# Fitting a helical minibinder to a cyanobacterial methyltransferase

This site on a class I SAM-dependent methyltransferase from Cyanophyceae poses a problem of mixed chemistry. Its helices, strands and loops present hydrophobic side chains among charged and polar groups, and a 68-residue minibinder has to accommodate them together. All binding verdicts and contacts here rest on computed assessments of predicted structures, not on measurements.

Target sequence: MSILDLGCGNGSFSHIIAQAGYEVTGVDDSPSGIKFAQQTYSNCQFIQESIYDISPEKLGKKFDIIVAIDVIEHLFYPKELAKVAKKCLNSDGYLIVTTPYHGYWKNLALSIMGKWDQHLTVLWDGGHIKFFSIATLTELLKSQGFSNINFKFAGRLPFLWKDMICYSHI

Starting binder: SEFMKGVQDIKKILDARAFMLFLPFALKKLKEAYEAGDKERYEEILSAILKYYRVVEKETREVFFPNQ

In silico complex, binder last:
């Protein structure tokens, strides 16, 4: 079973998946991240490439599962992540995406507590520029041909969750 | 199916990652409750940490030691 860690950074998560017995390829555009990953973890393949420029031909294979952890919120073109994942997935493959959760009650709480400036990361170059909800992430994935879309949530309290984990099927 | 096993293993690893992101925040809140003398809140936070840890410990064992 082959897994693509899309936006793998320094490779630590890719390494953990590989320790579970899976064949893992990590892709990231960070030269220092990929250099670190290649020098540190021998049980995975790591490739320096922009997520906008990957393809099955460049990777030399397709994958059974693609994982994109905390990537989509940083993209100017989030639909391109879904398009690339669809191209790189084997038939019946899965895309797993994590990103911060946004919903009506959480957004209201952010406003009441005056926490929007901290949450928006405006002073951080490369910070969060997209704020997905269940509905908008579902719409994006459905528009690109994904189905069986299911969510799991992590952190804090119900409706105030920190992160959401989206599982989808091609 | 083999895909479903792979998805479940990744889910369990993501649960462990989520716990590692939760834990520093939870420990900060535990320390605040202790410093405030709020025994009830201290016990609630500690209980939540331990419950979460037990789930993650079981799940990670199932991924890395599946026949035990």
């Amino acid at each position: 079973m082959s897994i693509l860690d899309l936006g793998c950074g320094n490779g630590s998560f890719s390494h953990i998946i590989a320790q579970a017995g899976y064949e893992v390829t990590g892709v990231d555009d960070s030269p220092s991240g990929i250099k670190f990953a290649q020098q540190t973890y021998s049980n995975c393949q790591f490739i320096q490439e922009s997520i906008y420029d990957i393809s099955p031909e460049k990777l030399g294979k397709k994958f059974d599962i693609i994982v994109a952890i905390d990537v989509i919120e940083h993209l100017f073109y989030p639909k391109e992540l879904a398009k690339v994942a669809k191209k790189c997935l084997n038939s019946d493959g899965y895309l797993i995406v994590t990103t911060p959760y946004h919903g009506y009650w959480k957004n209201l709480a952010l406003s009441i507590m005056g926490k929007w400036d901290q949450h928006l990361t405006v002073l951080w170059d490369g910070g969060h520029i997209k704020f997905f909800s269940i509905a908008t992430l579902t719409e994006l994935l459905k528009s690109q041909g994904f189905s069986n879309i299911n969510f799991k949530f992590a952190g804090r309290l119900p409706f105030l969750w920190k992160d959401m984990i989206c599982y989808s099927h091609i | 199916s083999e895909f479903m096993k792979g998805v479940q293993d990744i889910k369990k690893i993501l649960d462990a990652r989520a716990f590692m992101l939760f834990l520093p925040f939870a420990l900060k809140k535990l320390k605040e409750a202790y410093e405030a003398g709020d025994k009830e809140r201290y016990e609630e936070i500690l209980s939540a940490i331990l419950k979460y840890y037990r789930v993650v410990e079981k799940e990670t064992r199932e991924v890395f030691f599946p026949n035990q």

Each mutant changes one binder residue and is compared with the parent, the best design up to that point.

## 1. F64Q

F64Q is predicted to weaken binding. In the parent, F64 on binder helix 2 rests against Q19 and A20 of a target helix. The mutant cannot be placed reliably, so its contacts are unknown, but glutamine plausibly lacks the broad nonpolar face this patch needs. The parent stays.

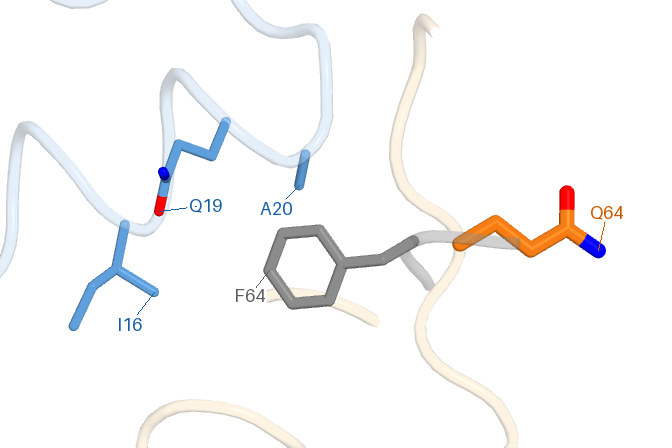
F64Q beside target I16, Q19 and A20, with the old side chain gray, the new one orange and target residues blue. Only one of the repeated predictions is pictured each time, with dashes for its possible hydrogen bonds; some don't hold up in repeat predictions, and the text doesn't count them.

## 2. K11I

K11I is likely a large improvement in predicted binding. On binder helix 1, K11 lies against target Y167 and K152, bringing like charges together. Isoleucine keeps both neighbors and also reaches target I165. Binder M4, V7 and L14 gain contacts with target Y167, I96 and T98, respectively, although binder D15 loses its salt bridge to target K152.

Relieving repulsion and covering the strands with hydrocarbon probably both contribute. This mutant becomes the parent.

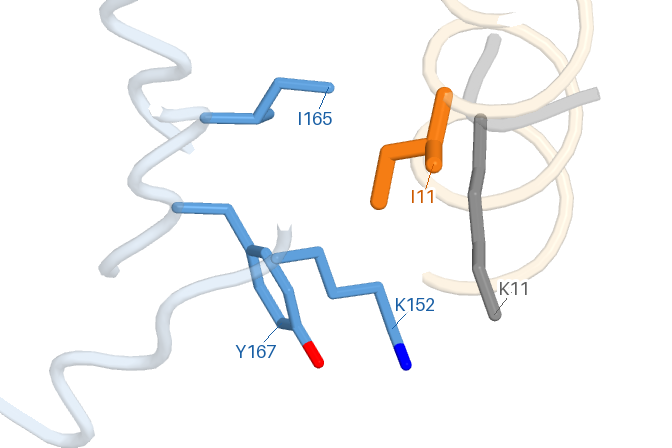
K11I with target K152, I165 and Y167.

## 3. E59W

With E59W, binding to the target drops, per model. Neither glutamate nor tryptophan at this helix 2 position holds a steady target contact in this comparison. Elsewhere, binder R17 loses its salt bridges to target D70 and D163, but the contacts do not establish a cause. E59 is kept.

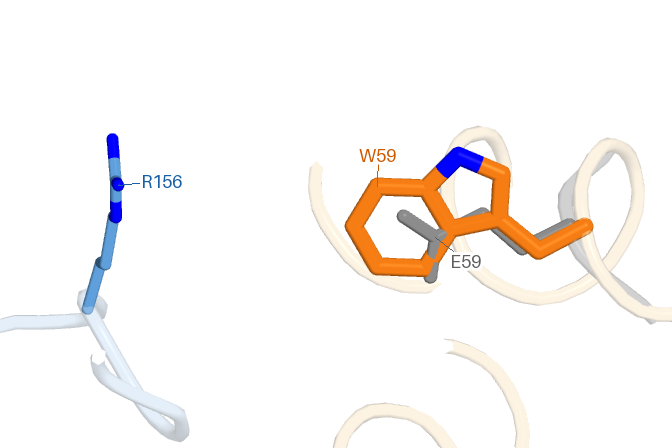
E59W with target R156.

## 4. R41L

R41L has no appreciable effect on predicted binding. Arginine on helix 2 only grazes target F159, and leucine makes no lasting contact, so the added hydrophobicity apparently has nothing to cover. The parent is unchanged.

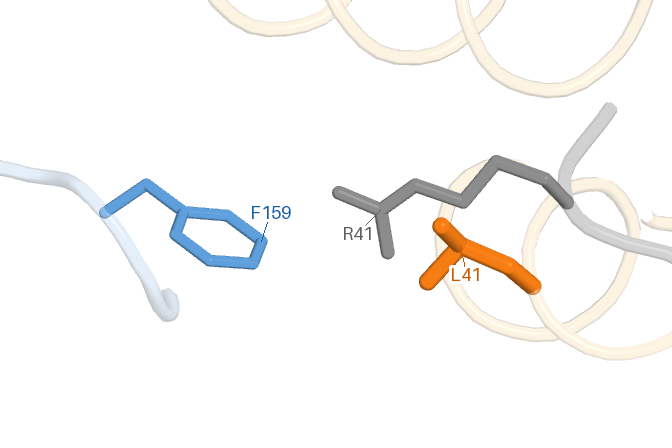
R41L with target F159.

## 5. D15E

D15E is likely a wash in the model. Aspartate on helix 1 just brushes target A154 and G155, whereas the longer glutamate meets A154 and forms a salt bridge with target R156. Binder F25 also picks up target L160. The cost of stripping water from the charges may offset their attraction, and D15 stays.

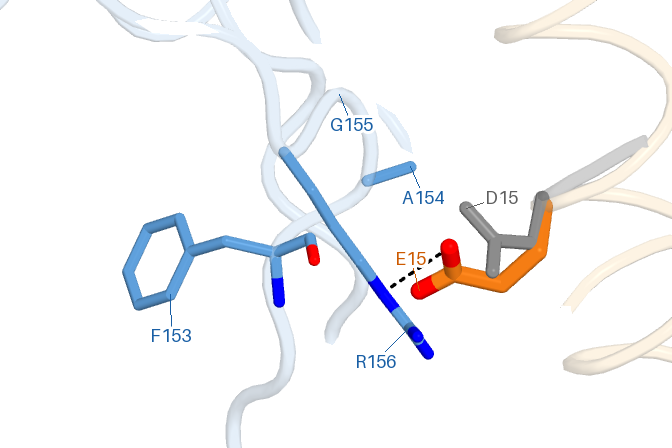
D15E with target F153, A154, G155 and R156.

## 6. A18S

With A18S, modelled binding holds steady. Serine preserves this helix 1 position's contact with target A154 and adds a hydrogen bond to the backbone of target G155. Binder F25 gains target L160, while binder R17 loses its salt bridge to target D163. The new hydrogen bond may merely replace one with water. Alanine is retained.

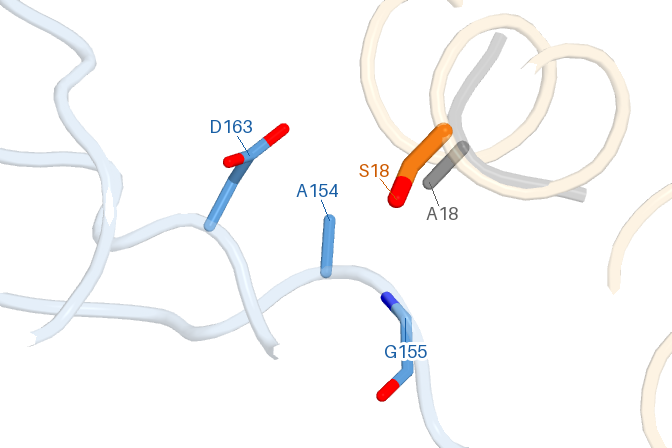
A18S with target A154, G155 and D163.

## 7. D15F

D15F leaves predicted binding about the same. In place of aspartate's marginal contacts, the ring lies against target K152, A154 and I165. However, binder I11 loses target I165, and binder R17 loses its pairing with target D163. The ring may be redistributing packing more than adding it, and it is not carried forward.

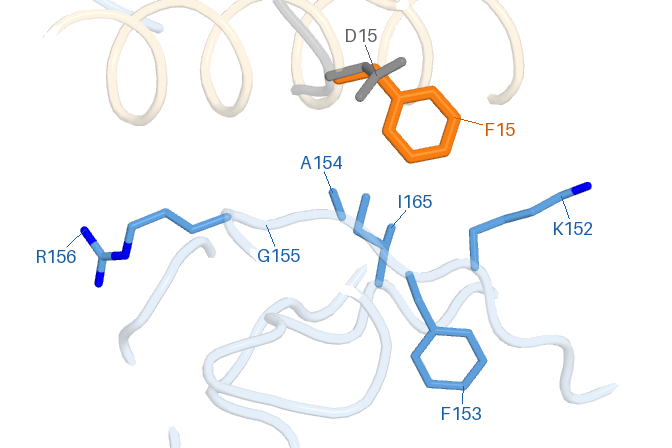
D15F with target K152, A154, I165 and their neighbors.

## 8. I49V

I49V is expected to be a wash. Both side chains at this helix 2 position only skim target L157, so removing a little hydrocarbon probably changes little at the interface. The parent stands.

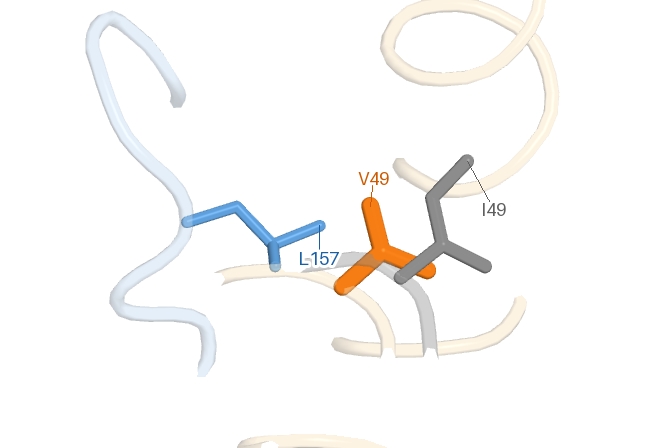
I49V with target L157.

## 9. E2L

With E2L, binding holds level, per model. Near the start of helix 1, glutamate and leucine alike hardly reach target M1. Binder F3 gains target I65 and binder F25 gains target L160, with no evident benefit. E2 stays.

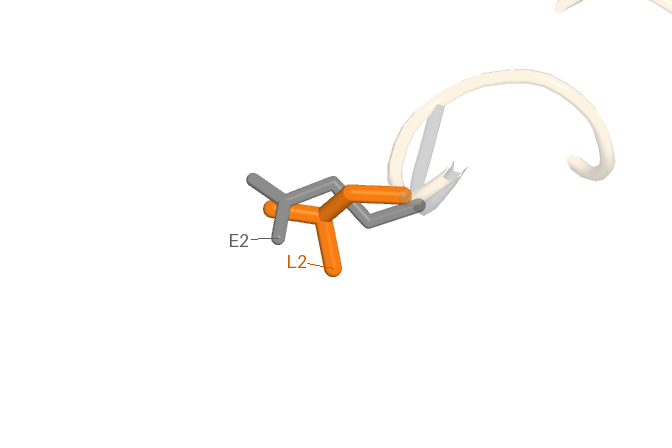
E2L, with no target residue close enough to draw.

## 10. V7W

V7W sharply weakens predicted binding. Valine on helix 1 nestles among target strand residues I65, Y94, I96 and Y167, of which tryptophan keeps only the tyrosines. Binder M4 loses those same tyrosines, binder I11 trades target I165 for I96, and binder D15 regains its salt bridge to target K152.

The indole seems too bulky for this hollow, unsettling the packing around it. The parent keeps valine.

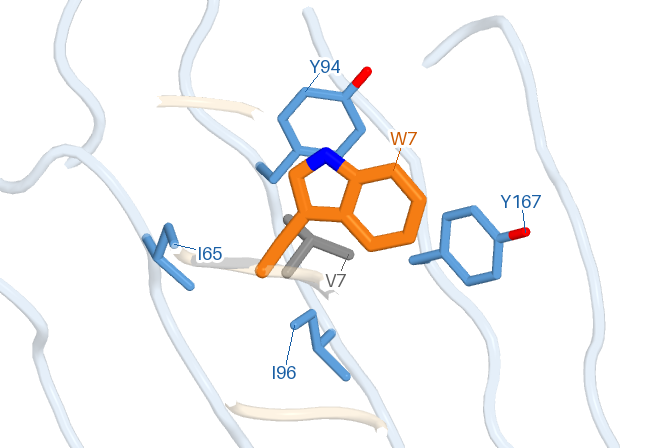
V7W with target I65, Y94, I96 and Y167.

## 11. R17S

R17S is likely neutral for computed binding. Arginine on helix 1 leans on target F13 and forms salt bridges with target D70 and D163. Serine retains only a glancing contact with F13, while binder F25 gains target L160. The salt bridges therefore seem to add little overall, which also makes their loss a poor explanation for E59W. The mutation is not adopted.

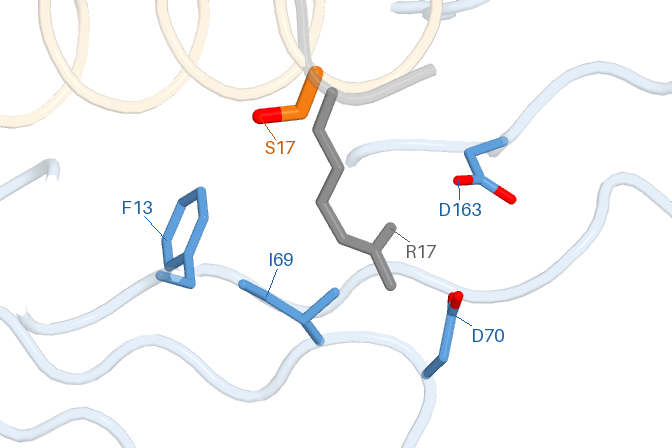
R17S with target F13, I69, D70 and D163.

## 12. F64R

With F64R, modelled binding drops steeply. The parent's ring covers target Q19 and A20, but the mutant yields no trustworthy arrangement from which to read contacts. Together with F64Q, this suggests that the patch prefers a nonpolar partner and tolerates a positive charge especially poorly. F64 remains.

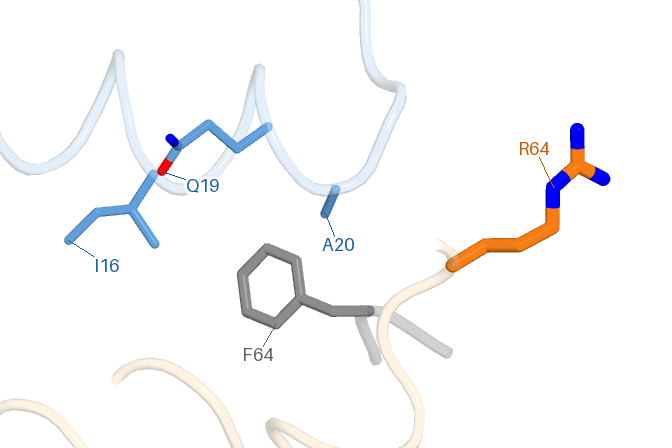
F64R laid onto the parent's pose, with target I16, Q19 and A20.

## 13. I13L

I13L improves predicted binding. Both isomers on helix 1 contact F13, I16 and I17 of the target helix. Farther along, binder F25 and A26 gain target L160 and F159, respectively, and binder R17 loses its salt bridge to target D163.

The unchanged local partners do not explain the gain, though leucine's different branching and greater helix propensity may seat the helix better. This mutant, which also carries K11I, becomes the parent.

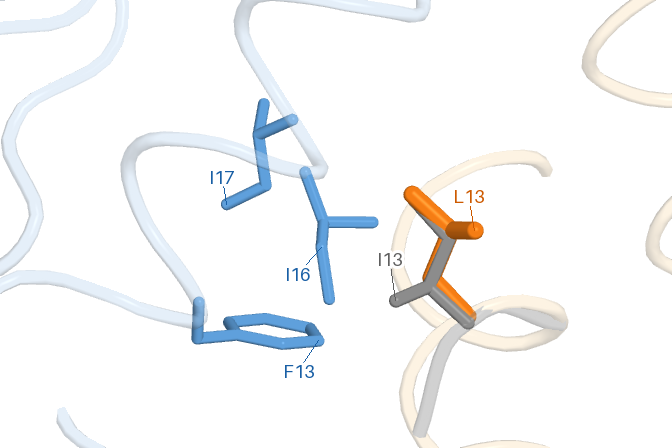
I13L with target F13, I16 and I17.

## 14. F22Q

F22Q is likely an improvement, by prediction. Phenylalanine on helix 1 sits against target loop residues G155, L160 and W161. Glutamine keeps these contacts, adds target L157, and hydrogen-bonds to the backbone of L157 and W161.

Despite its greasy side chains, the loop offers polar backbone groups, which the amide probably satisfies as the ring cannot. F22Q joins K11I and I13L in the parent.

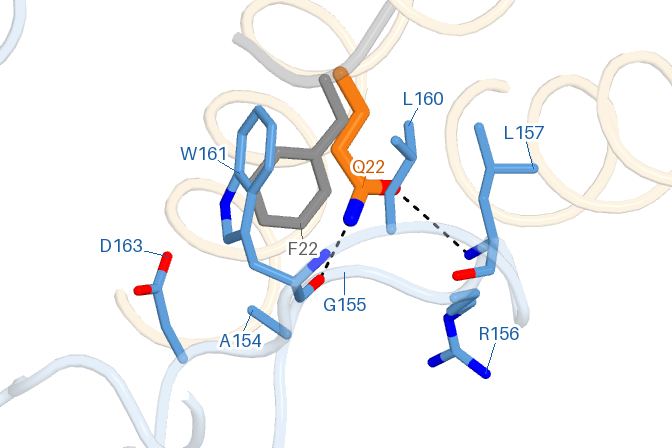
F22Q with target G155, L157, L160, W161 and nearby residues.

## 15. V7W

With V7W in the updated parent, binding drops, per model. Tryptophan again keeps target Y94 and Y167 but gives up I65 and I96, and binder M4 again loses both tyrosines. Binder F3 also loses target G93, while binder E2 and I10 gain target M1 and I17, respectively. The repeated pattern points to a local size limit, and V7 stays.

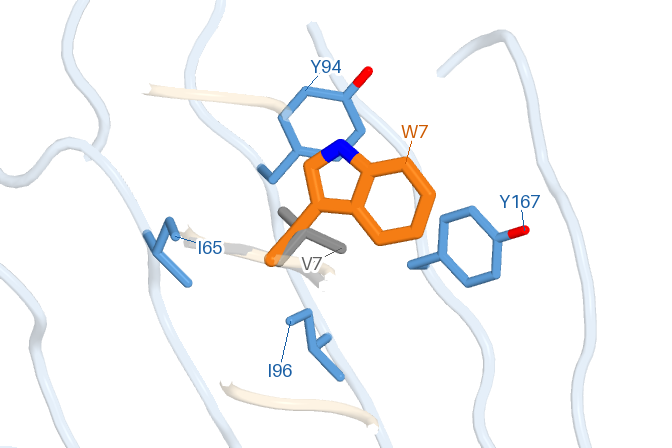
V7W in the updated parent, with target I65, Y94, I96 and Y167.

## 16. E2L

E2L has essentially no effect on the updated parent's predicted binding. Either residue makes only faint contact with target M1, consistent with a position on the rim of the interface. The mutation is left out.

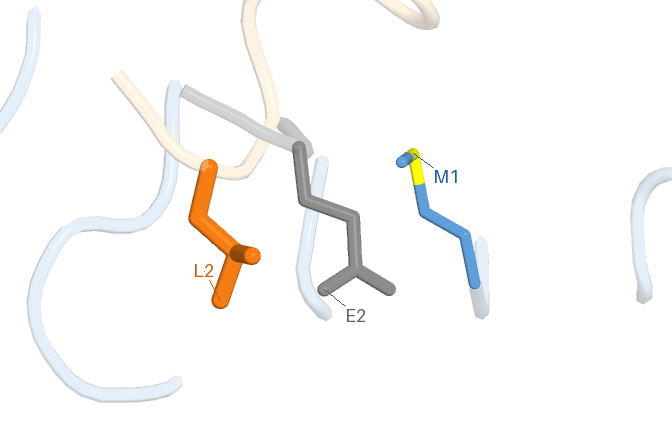
E2L with target M1.

## The resulting design and the target's preferences

The best design combines K11I, I13L and F22Q. Its predicted binding is far better than that of the start, and its interface is modelled with confidence.

Final binder: SEFMKGVQDIIKLLDARAFMLQLPFALKKLKEAYEAGDKERYEEILSAILKYYRVVEKETREVFFPNQ

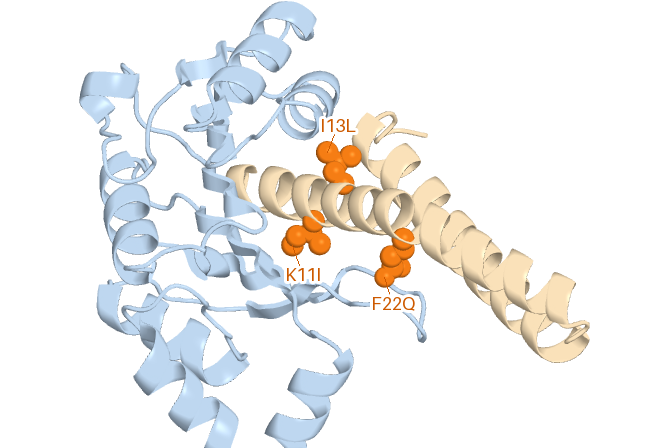
The final complex, with the target pale blue, the binder pale orange and the side chains changed by K11I, I13L and F22Q as orange spheres.

The predictions favor a hydrophobic face on helix 1. Binder F3, M4, V7, I10, I11 and L14 cover the target's strands, including I65, Y94, I96, I165 and Y167. Only positions 7 and 11 in that set are tested, and they favor compact valine and uncharged isoleucine, respectively. Against the target helix, the preferred binder residues are leucine at 13 and phenylalanine at 64.

The target loop from G155 to W161 appears to want mixed chemistry: an amide at binder position 22 for its backbone, with binder F25, A26 and I45 against its nonpolar side chains. The substitutions at binder positions 2, 15, 17, 18, 41 and 49 make little computed difference, even where salt bridges come or go. The predictions favor avoiding tryptophan at binder positions 7 and 59, a positive charge at 11 beside target K152, and glutamine or arginine at 64.